# Fitting a nanobody to a bacterial ribonuclease P protein

How does a binder grip a surface where oily and charged groups sit side by side? This site on the ribonuclease P protein component of a Poribacteria bacterium mixes aromatic rings and valines with lysines and arginines. Covering nonpolar surface is generally favorable, but burying a charge without a partner is costly. All structures and outcomes here are computational predictions, not measurements.

Target sequence: MGSSGSSDFDSRDFNMAHKVHPDRLTQRWEFQRGYKKGKKYWNRHLVIYVFKQSLYSTRLGITVSKKIGNSVKRNRLKRLIRESFRLSQQQICQGYDIIAVGRSAAVGVKCQQIQASFLQLLQRAKVCRSK

Starting nanobody: QVQLQESGGGLVQAGGSLRLSCAASGSSFSSRMMGWYRQAPGKEREFVAAIDDEGRTDYADSVKGRFTISRDNAKNTVYLQMNSLKPEDTAVYYCAVLDFLTFEPDYWGQGTQVTVSS

Modelled complex:
Amino acid sequence: MGSSGSSDFDSRDFNMAHKVHPDRLTQRWEFQRGYKKGKKYWNRHLVIYVFKQSLYSTRLGITVSKKIGNSVKRNRLKRLIRESFRLSQQQICQGYDIIAVGRSAAVGVKCQQIQASFLQLLQRAKVCRSK
Amino acid sequence: QVQLQESGGGLVQAGGSLRLSCAASGSSFSSRMMGWYRQAPGKEREFVAAIDDEGRTDYADSVKGRFTISRDNAKNTVYLQMNSLKPEDTAVYYCAVLDFLTFEPDYWGQGTQVTVSS
Repeated sequence: MGSSGSSDFDSRDFNMAHKVHPDRLTQRWEFQRGYKKGKKYWNRHLVIYVFKQSLYSTRLGITVSKKIGNSVKRNRLKRLIRESFRLSQQQICQGYDIIAVGRSAAVGVKCQQIQASFLQLLQRAKVCRSK
Repeated sequence: QVQLQESGGGLVQAGGSLRLSCAASGSSFSSRMMGWYRQAPGKEREFVAAIDDEGRTDYADSVKGRFTISRDNAKNTVYLQMNSLKPEDTAVYYCAVLDFLTFEPDYWGQGTQVTVSS
């Protein structure tokens, strides 16, 4: 007996309780709002769109285009961006929706480089606490 | 539906300068992010510089301090000023319109050859 079973995130737990990651954007209209009304910041690895919603804790949406790699590469980049957000959460001001878009130059890049790129953009957007 | 035409390439001695131009037609230039890429023989096309609709820029490490991207929205033109040229800058240079959301190339120009002799 070894399998932790099929506690797959896209399974019954998601549908039954809607107990998804509350710090994630999930709805298309939330992404569209971020793209249209958010402020844009970018570097070689990432683009972020930052929208002040002031109603909830800060949430993250992630977009990685099929243009920049196969599903394995795209999913890895999504995980790196998500981890970068998680590691930065104590520094991030609340009340924002942040959409991070992976660029082709970020494919294959080490975790620390993505983390630094993400933090740089948060700092430019002035949504980091100083220190 | 954007058409891009590069110009300004040529032969130049190491240490010299060239200014590339890229004229855009067909769509609203002022709202577009633009980039320059280059491709040396036998190599993949690589990023050189980008400029967004608000004038913010980024550069490949190999060209920082030597190259400057700029734009003139009244002329629908983006420029690449290349100073202190080195033989390794020899390549076909391509102008590109970048996708609004992902900043990846959507449309390419035909390219202009830059050759830097020693």

Numbering runs sequentially along each chain, without an antibody scheme. Every mutation is made in the binder, on the best design so far, called the parent.

## The CDR3 loop

The first variant combines Leu101 to Trp with Phe103 to Gln. Leu101 rests on target Tyr35 and makes a backbone hydrogen bond to target Tyr49, while Phe103 lies against the target's Lys40, Trp42, Val47 and Arg103. The pair likely disfavors complex formation strongly, and no reliable binding pose emerges. Added bulk or added polarity could be responsible.

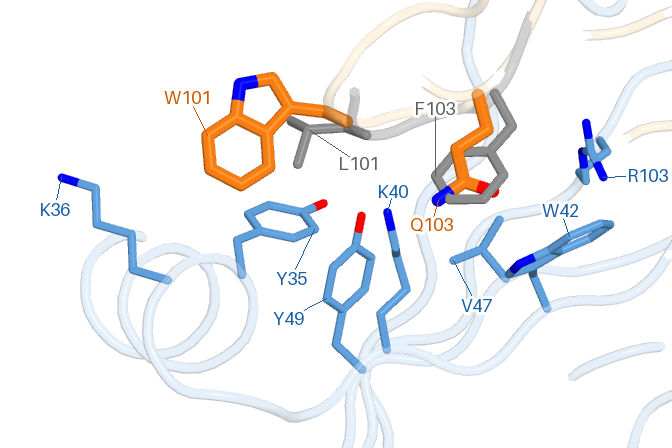
Leu101 to Trp and Phe103 to Gln near target Tyr35, Trp42, Val47 and Tyr49, with old side chains in gray, new ones in orange and target residues in blue. These views use one predicted model apiece and draw its polar contacts as dashes; the text counts only contacts that most of the models share.

Phe103 to Ile changes that ring alone. If we introduce it, we expect steady binding, so the parent stays. Ile keeps the contacts with target Trp42, Val47 and Arg103, though target Lys40 loses both this contact and its salt bridge to binder Asp53. A nonpolar side chain seems sufficient, even without a ring.

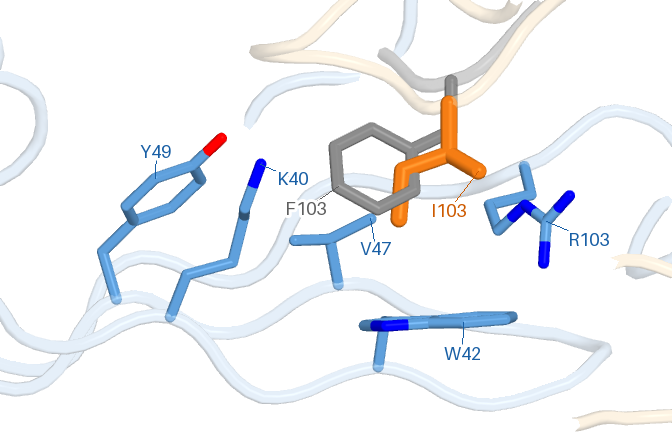
Phe103 to Ile among target Lys40, Trp42, Val47 and Arg103.

Leu101 to Ala trims the side chain that meets target Tyr35. Swap it in and the nanobody ends up a weaker predicted binder, with an uncertain pose. A methyl group probably covers too little of the tyrosine.

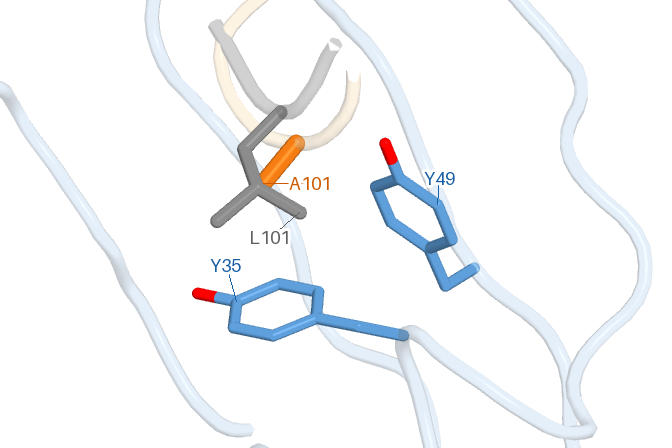
Leu101 to Ala beside target Tyr35 and Tyr49.

Glu104 to Thr replaces a residue that touches target Ile68, Arg103 and Ser104, hydrogen bonding to the serine's side chain and backbone. With this mutation, predicted binding goes far down and the pose is unresolved. Thr presumably lacks the reach and charge for those bonds.

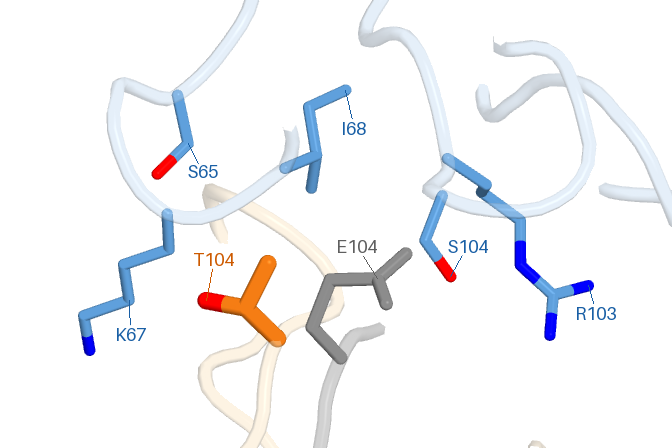
Glu104 to Thr near target Ile68, Arg103 and Ser104.

## CDR2 and its CDR3 neighbors

The next variant pairs Arg56 to His in CDR2 with Thr102 to Ile in CDR3. Arg56 hydrogen bonds to the backbone of target Lys40, and Thr102 leans on target Val101. When both mutations are modeled, the complex is stabilized, and this variant becomes the parent. His56 only grazes target Trp42, while Ile102 spreads across target Ser65, Lys67 and Val101. Broader packing may help, as may removing a positive charge near a basic surface, but the two effects cannot be separated.

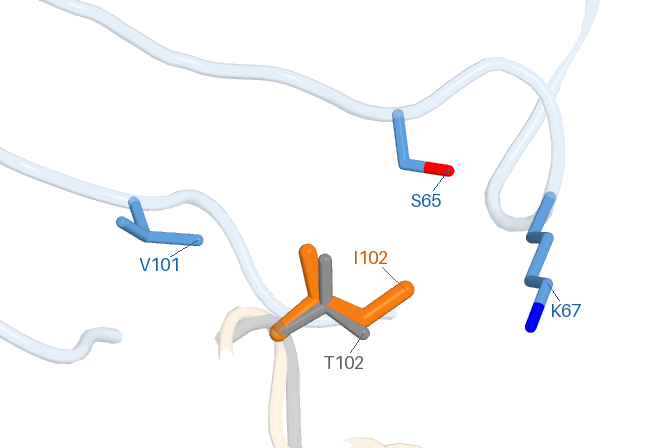
Thr102 to Ile beside target Ser65, Lys67 and Val101.

Asp58 to Ile and Leu101 to His alter residues lying against target Trp42 and Tyr35, respectively. The resulting binder is likely looser than the parent. Both new residues keep the old contacts, so these do not explain the loss. Removing an acid or placing a polar ring against the tyrosine might each contribute.

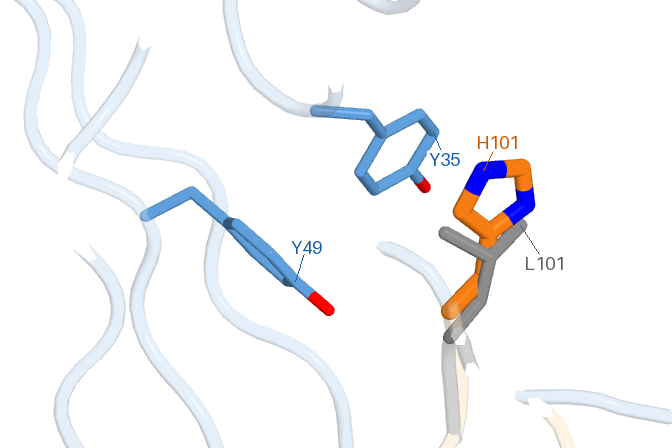
Leu101 to His beside target Tyr35 and Tyr49.

Glu104 to Gln keeps the shape but removes the charge of a residue that, in this parent, also forms a salt bridge with target Arg103. It likely disfavors complex formation by a wide margin, leaving no dependable pose. Since Gln has the same reach, the carboxylate itself appears important.

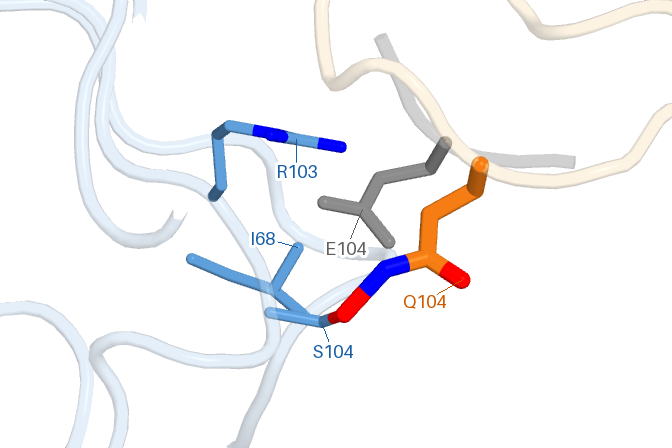
Glu104 to Gln near target Ile68, Arg103 and Ser104.

Ile102 to Leu moves the branch point of the side chain covering target Ser65, Lys67 and Val101. If we introduce it, the prediction is looser binding. Leu retains only Ser65, although binder Leu101 gains contact with target Tyr49. Branching close to the backbone, shared by Thr and Ile, may be what reaches the target's Val101.

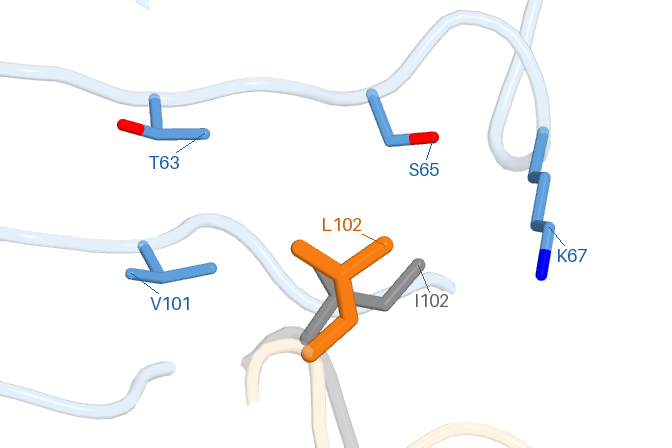
Ile102 to Leu beside target Ser65, Lys67 and Val101.

Leu101 to Ile makes the opposite exchange at the position facing target Tyr35. Swap it in and we get a stronger predicted binder, which becomes the parent. The Tyr35 contact and the backbone bond to target Tyr49 are unchanged, so the contacts offer no explanation. Ile may better support an extended backbone beside the target's strand.

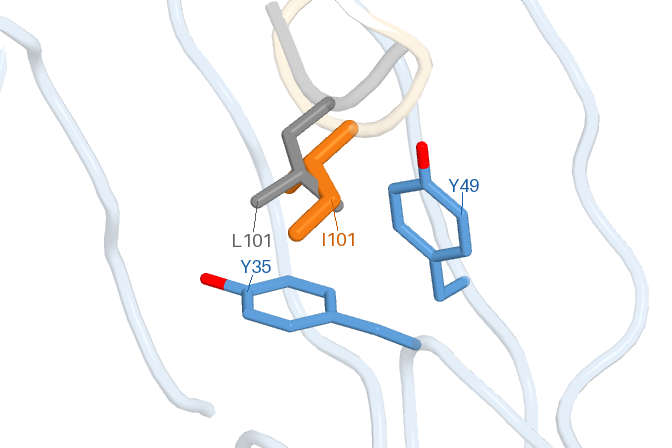
Leu101 to Ile beside target Tyr35 and Tyr49.

## The acidic positions of CDR2 and CDR3

Thr57 to Asp adds a charge to a CDR2 position that just brushes target Trp42. If it is applied, computed binding stays flat and the parent is kept. Asp57 is equally peripheral, and binder Glu54 loses a salt bridge to target Lys40. An acid without a partner apparently adds little.

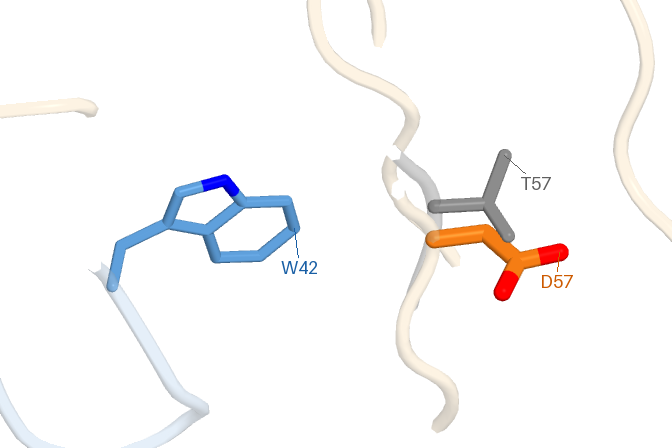
Thr57 to Asp near target Trp42.

Asp58 to Ser comes together with Glu104 to Tyr. Asp58 lies on target Trp42, and Glu104 touches target Ile68 and bonds to target Ser104. When the pair is modeled, the complex is greatly destabilized and has no trustworthy pose. Losing Glu104 could suffice, given the earlier variants, but Ser58 may contribute.

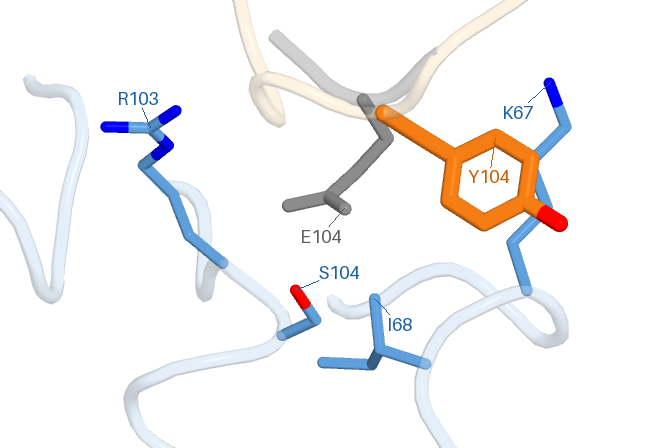
Glu104 to Tyr, overlaid on the parent's pose, near target Lys67, Ile68, Arg103 and Ser104.

Ile101 to Leu restores the original residue against target Tyr35, while Asp106 to Ser replaces the salt bridge partner of target Lys67. This binder is likely looser than the parent. Leu101 keeps the same contacts, and Ser106 makes no lasting ones. Leu alone already fared worse than Ile, so the salt bridge's own worth remains uncertain.

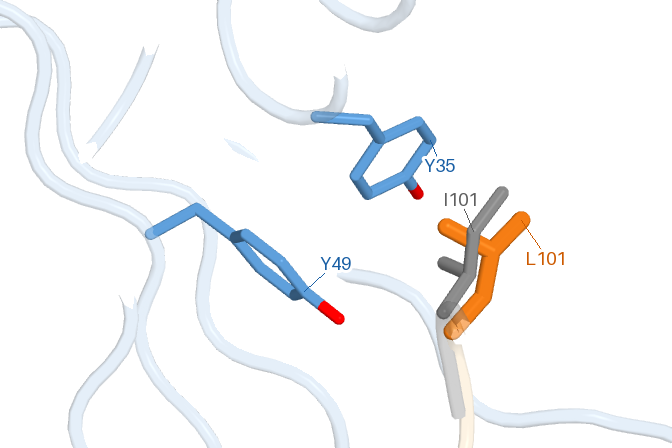
Ile101 to Leu beside target Tyr35 and Tyr49.

## CDR1 and CDR3 around target Trp42 and Arg103

Met33 to Pro changes a CDR1 residue that packs against target Trp42. It likely favors complex formation strongly, and the variant becomes the parent. Pro33 itself has no persistent target contact. Instead, binder Asp58 gains contact with target Asn43 and a salt bridge to target Arg44, and binder Ile101 reaches target Tyr49. Meanwhile, the binder's Asp52, Asp53 and Glu54 all lose salt bridges to target Lys40. The smaller, rigid residue may let the nanobody settle into a better position.

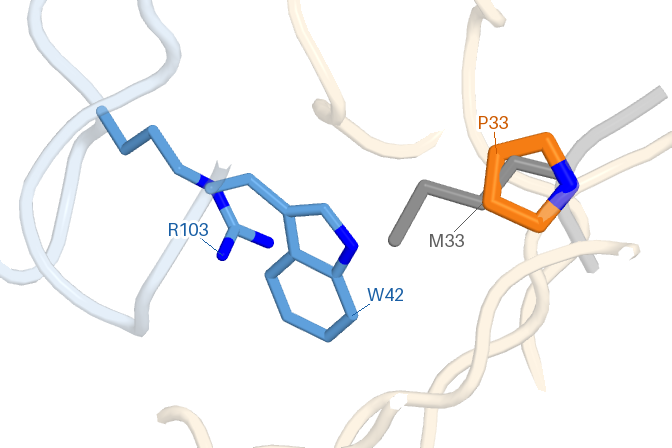
Met33 to Pro near target Trp42 and Arg103.

Phe103 to Asn puts a small amide in place of the ring contacting target Lys40, Trp42, Val47 and Arg103. If we introduce it, we predict much looser binding. Asn hydrogen bonds to Lys40 but no longer touches Trp42, and binder Asp58 loses its links to target Asn43 and Arg44. Ile was tolerated here, which suggests that nonpolar coverage matters more than an extra hydrogen bond.

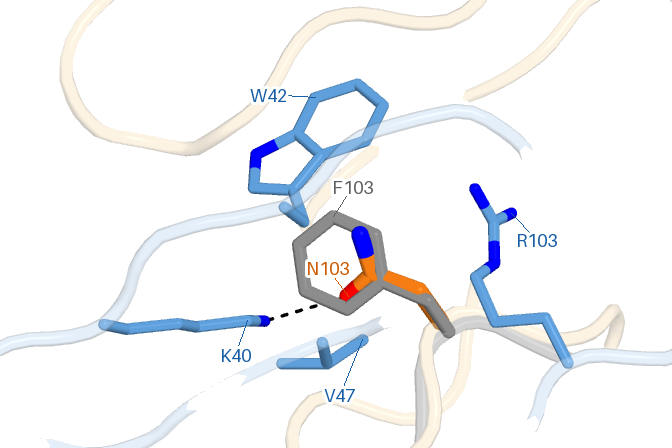
Phe103 to Asn among target Lys40, Trp42, Val47 and Arg103.

Glu104 to Lys reverses the charge paired with target Arg103 and bonded to target Ser104. Swap it in and the nanobody ends up a far weaker predicted binder, without a credible pose. Lys cannot accept those hydrogen bonds and is probably repelled by the arginine.

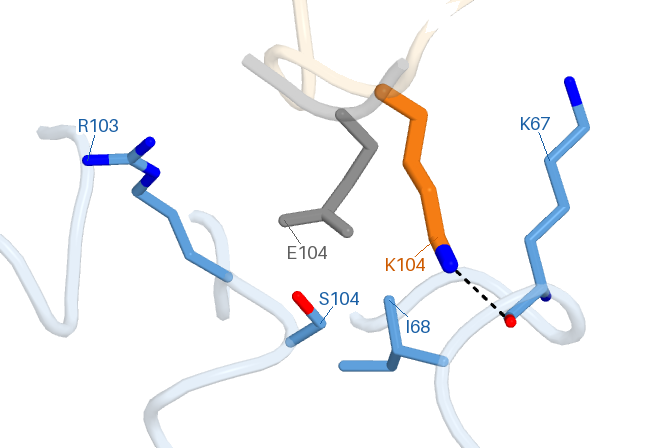
Glu104 to Lys near target Lys67, Ile68, Arg103 and Ser104.

## What this target wants

The best design carries Met33 to Pro, Arg56 to His, Leu101 to Ile and Thr102 to Ile. Its modeled interface is confident, and its predicted binding is far better than that of the starting nanobody.

Final nanobody: QVQLQESGGGLVQAGGSLRLSCAASGSSFSSRPMGWYRQAPGKEREFVAAIDDEGHTDYADSVKGRFTISRDNAKNTVYLQMNSLKPEDTAVYYCAVLDFIIFEPDYWGQGTQVTVSS

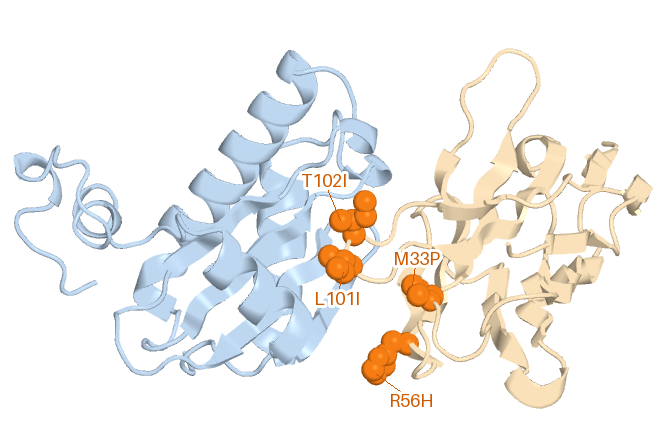
The final complex, with the target in pale blue, the binder in pale orange and side chains that differ from the start as orange spheres.

The predictions favor a CDR3 with three nonpolar residues followed by an acid. Binder position 101 prefers Ile against target Tyr35 and Tyr49, and position 102 prefers Ile over Leu against target Val101. Position 103 accepts Phe or Ile over target Trp42 and Val47. Binder Glu104, held by target Arg103 and Ser104, tolerates none of the replacements tried.

Outside CDR3, the predictions favor Pro at binder position 33. The binder's Asp58 and Asp106 pair with target Arg44 and Lys67, although neither is tested alone, and nor is His56. Salt bridges to target Lys40 appear dispensable. The changes to avoid are shrinking binder position 101, making position 103 polar, and neutralizing or reversing the charge at position 104.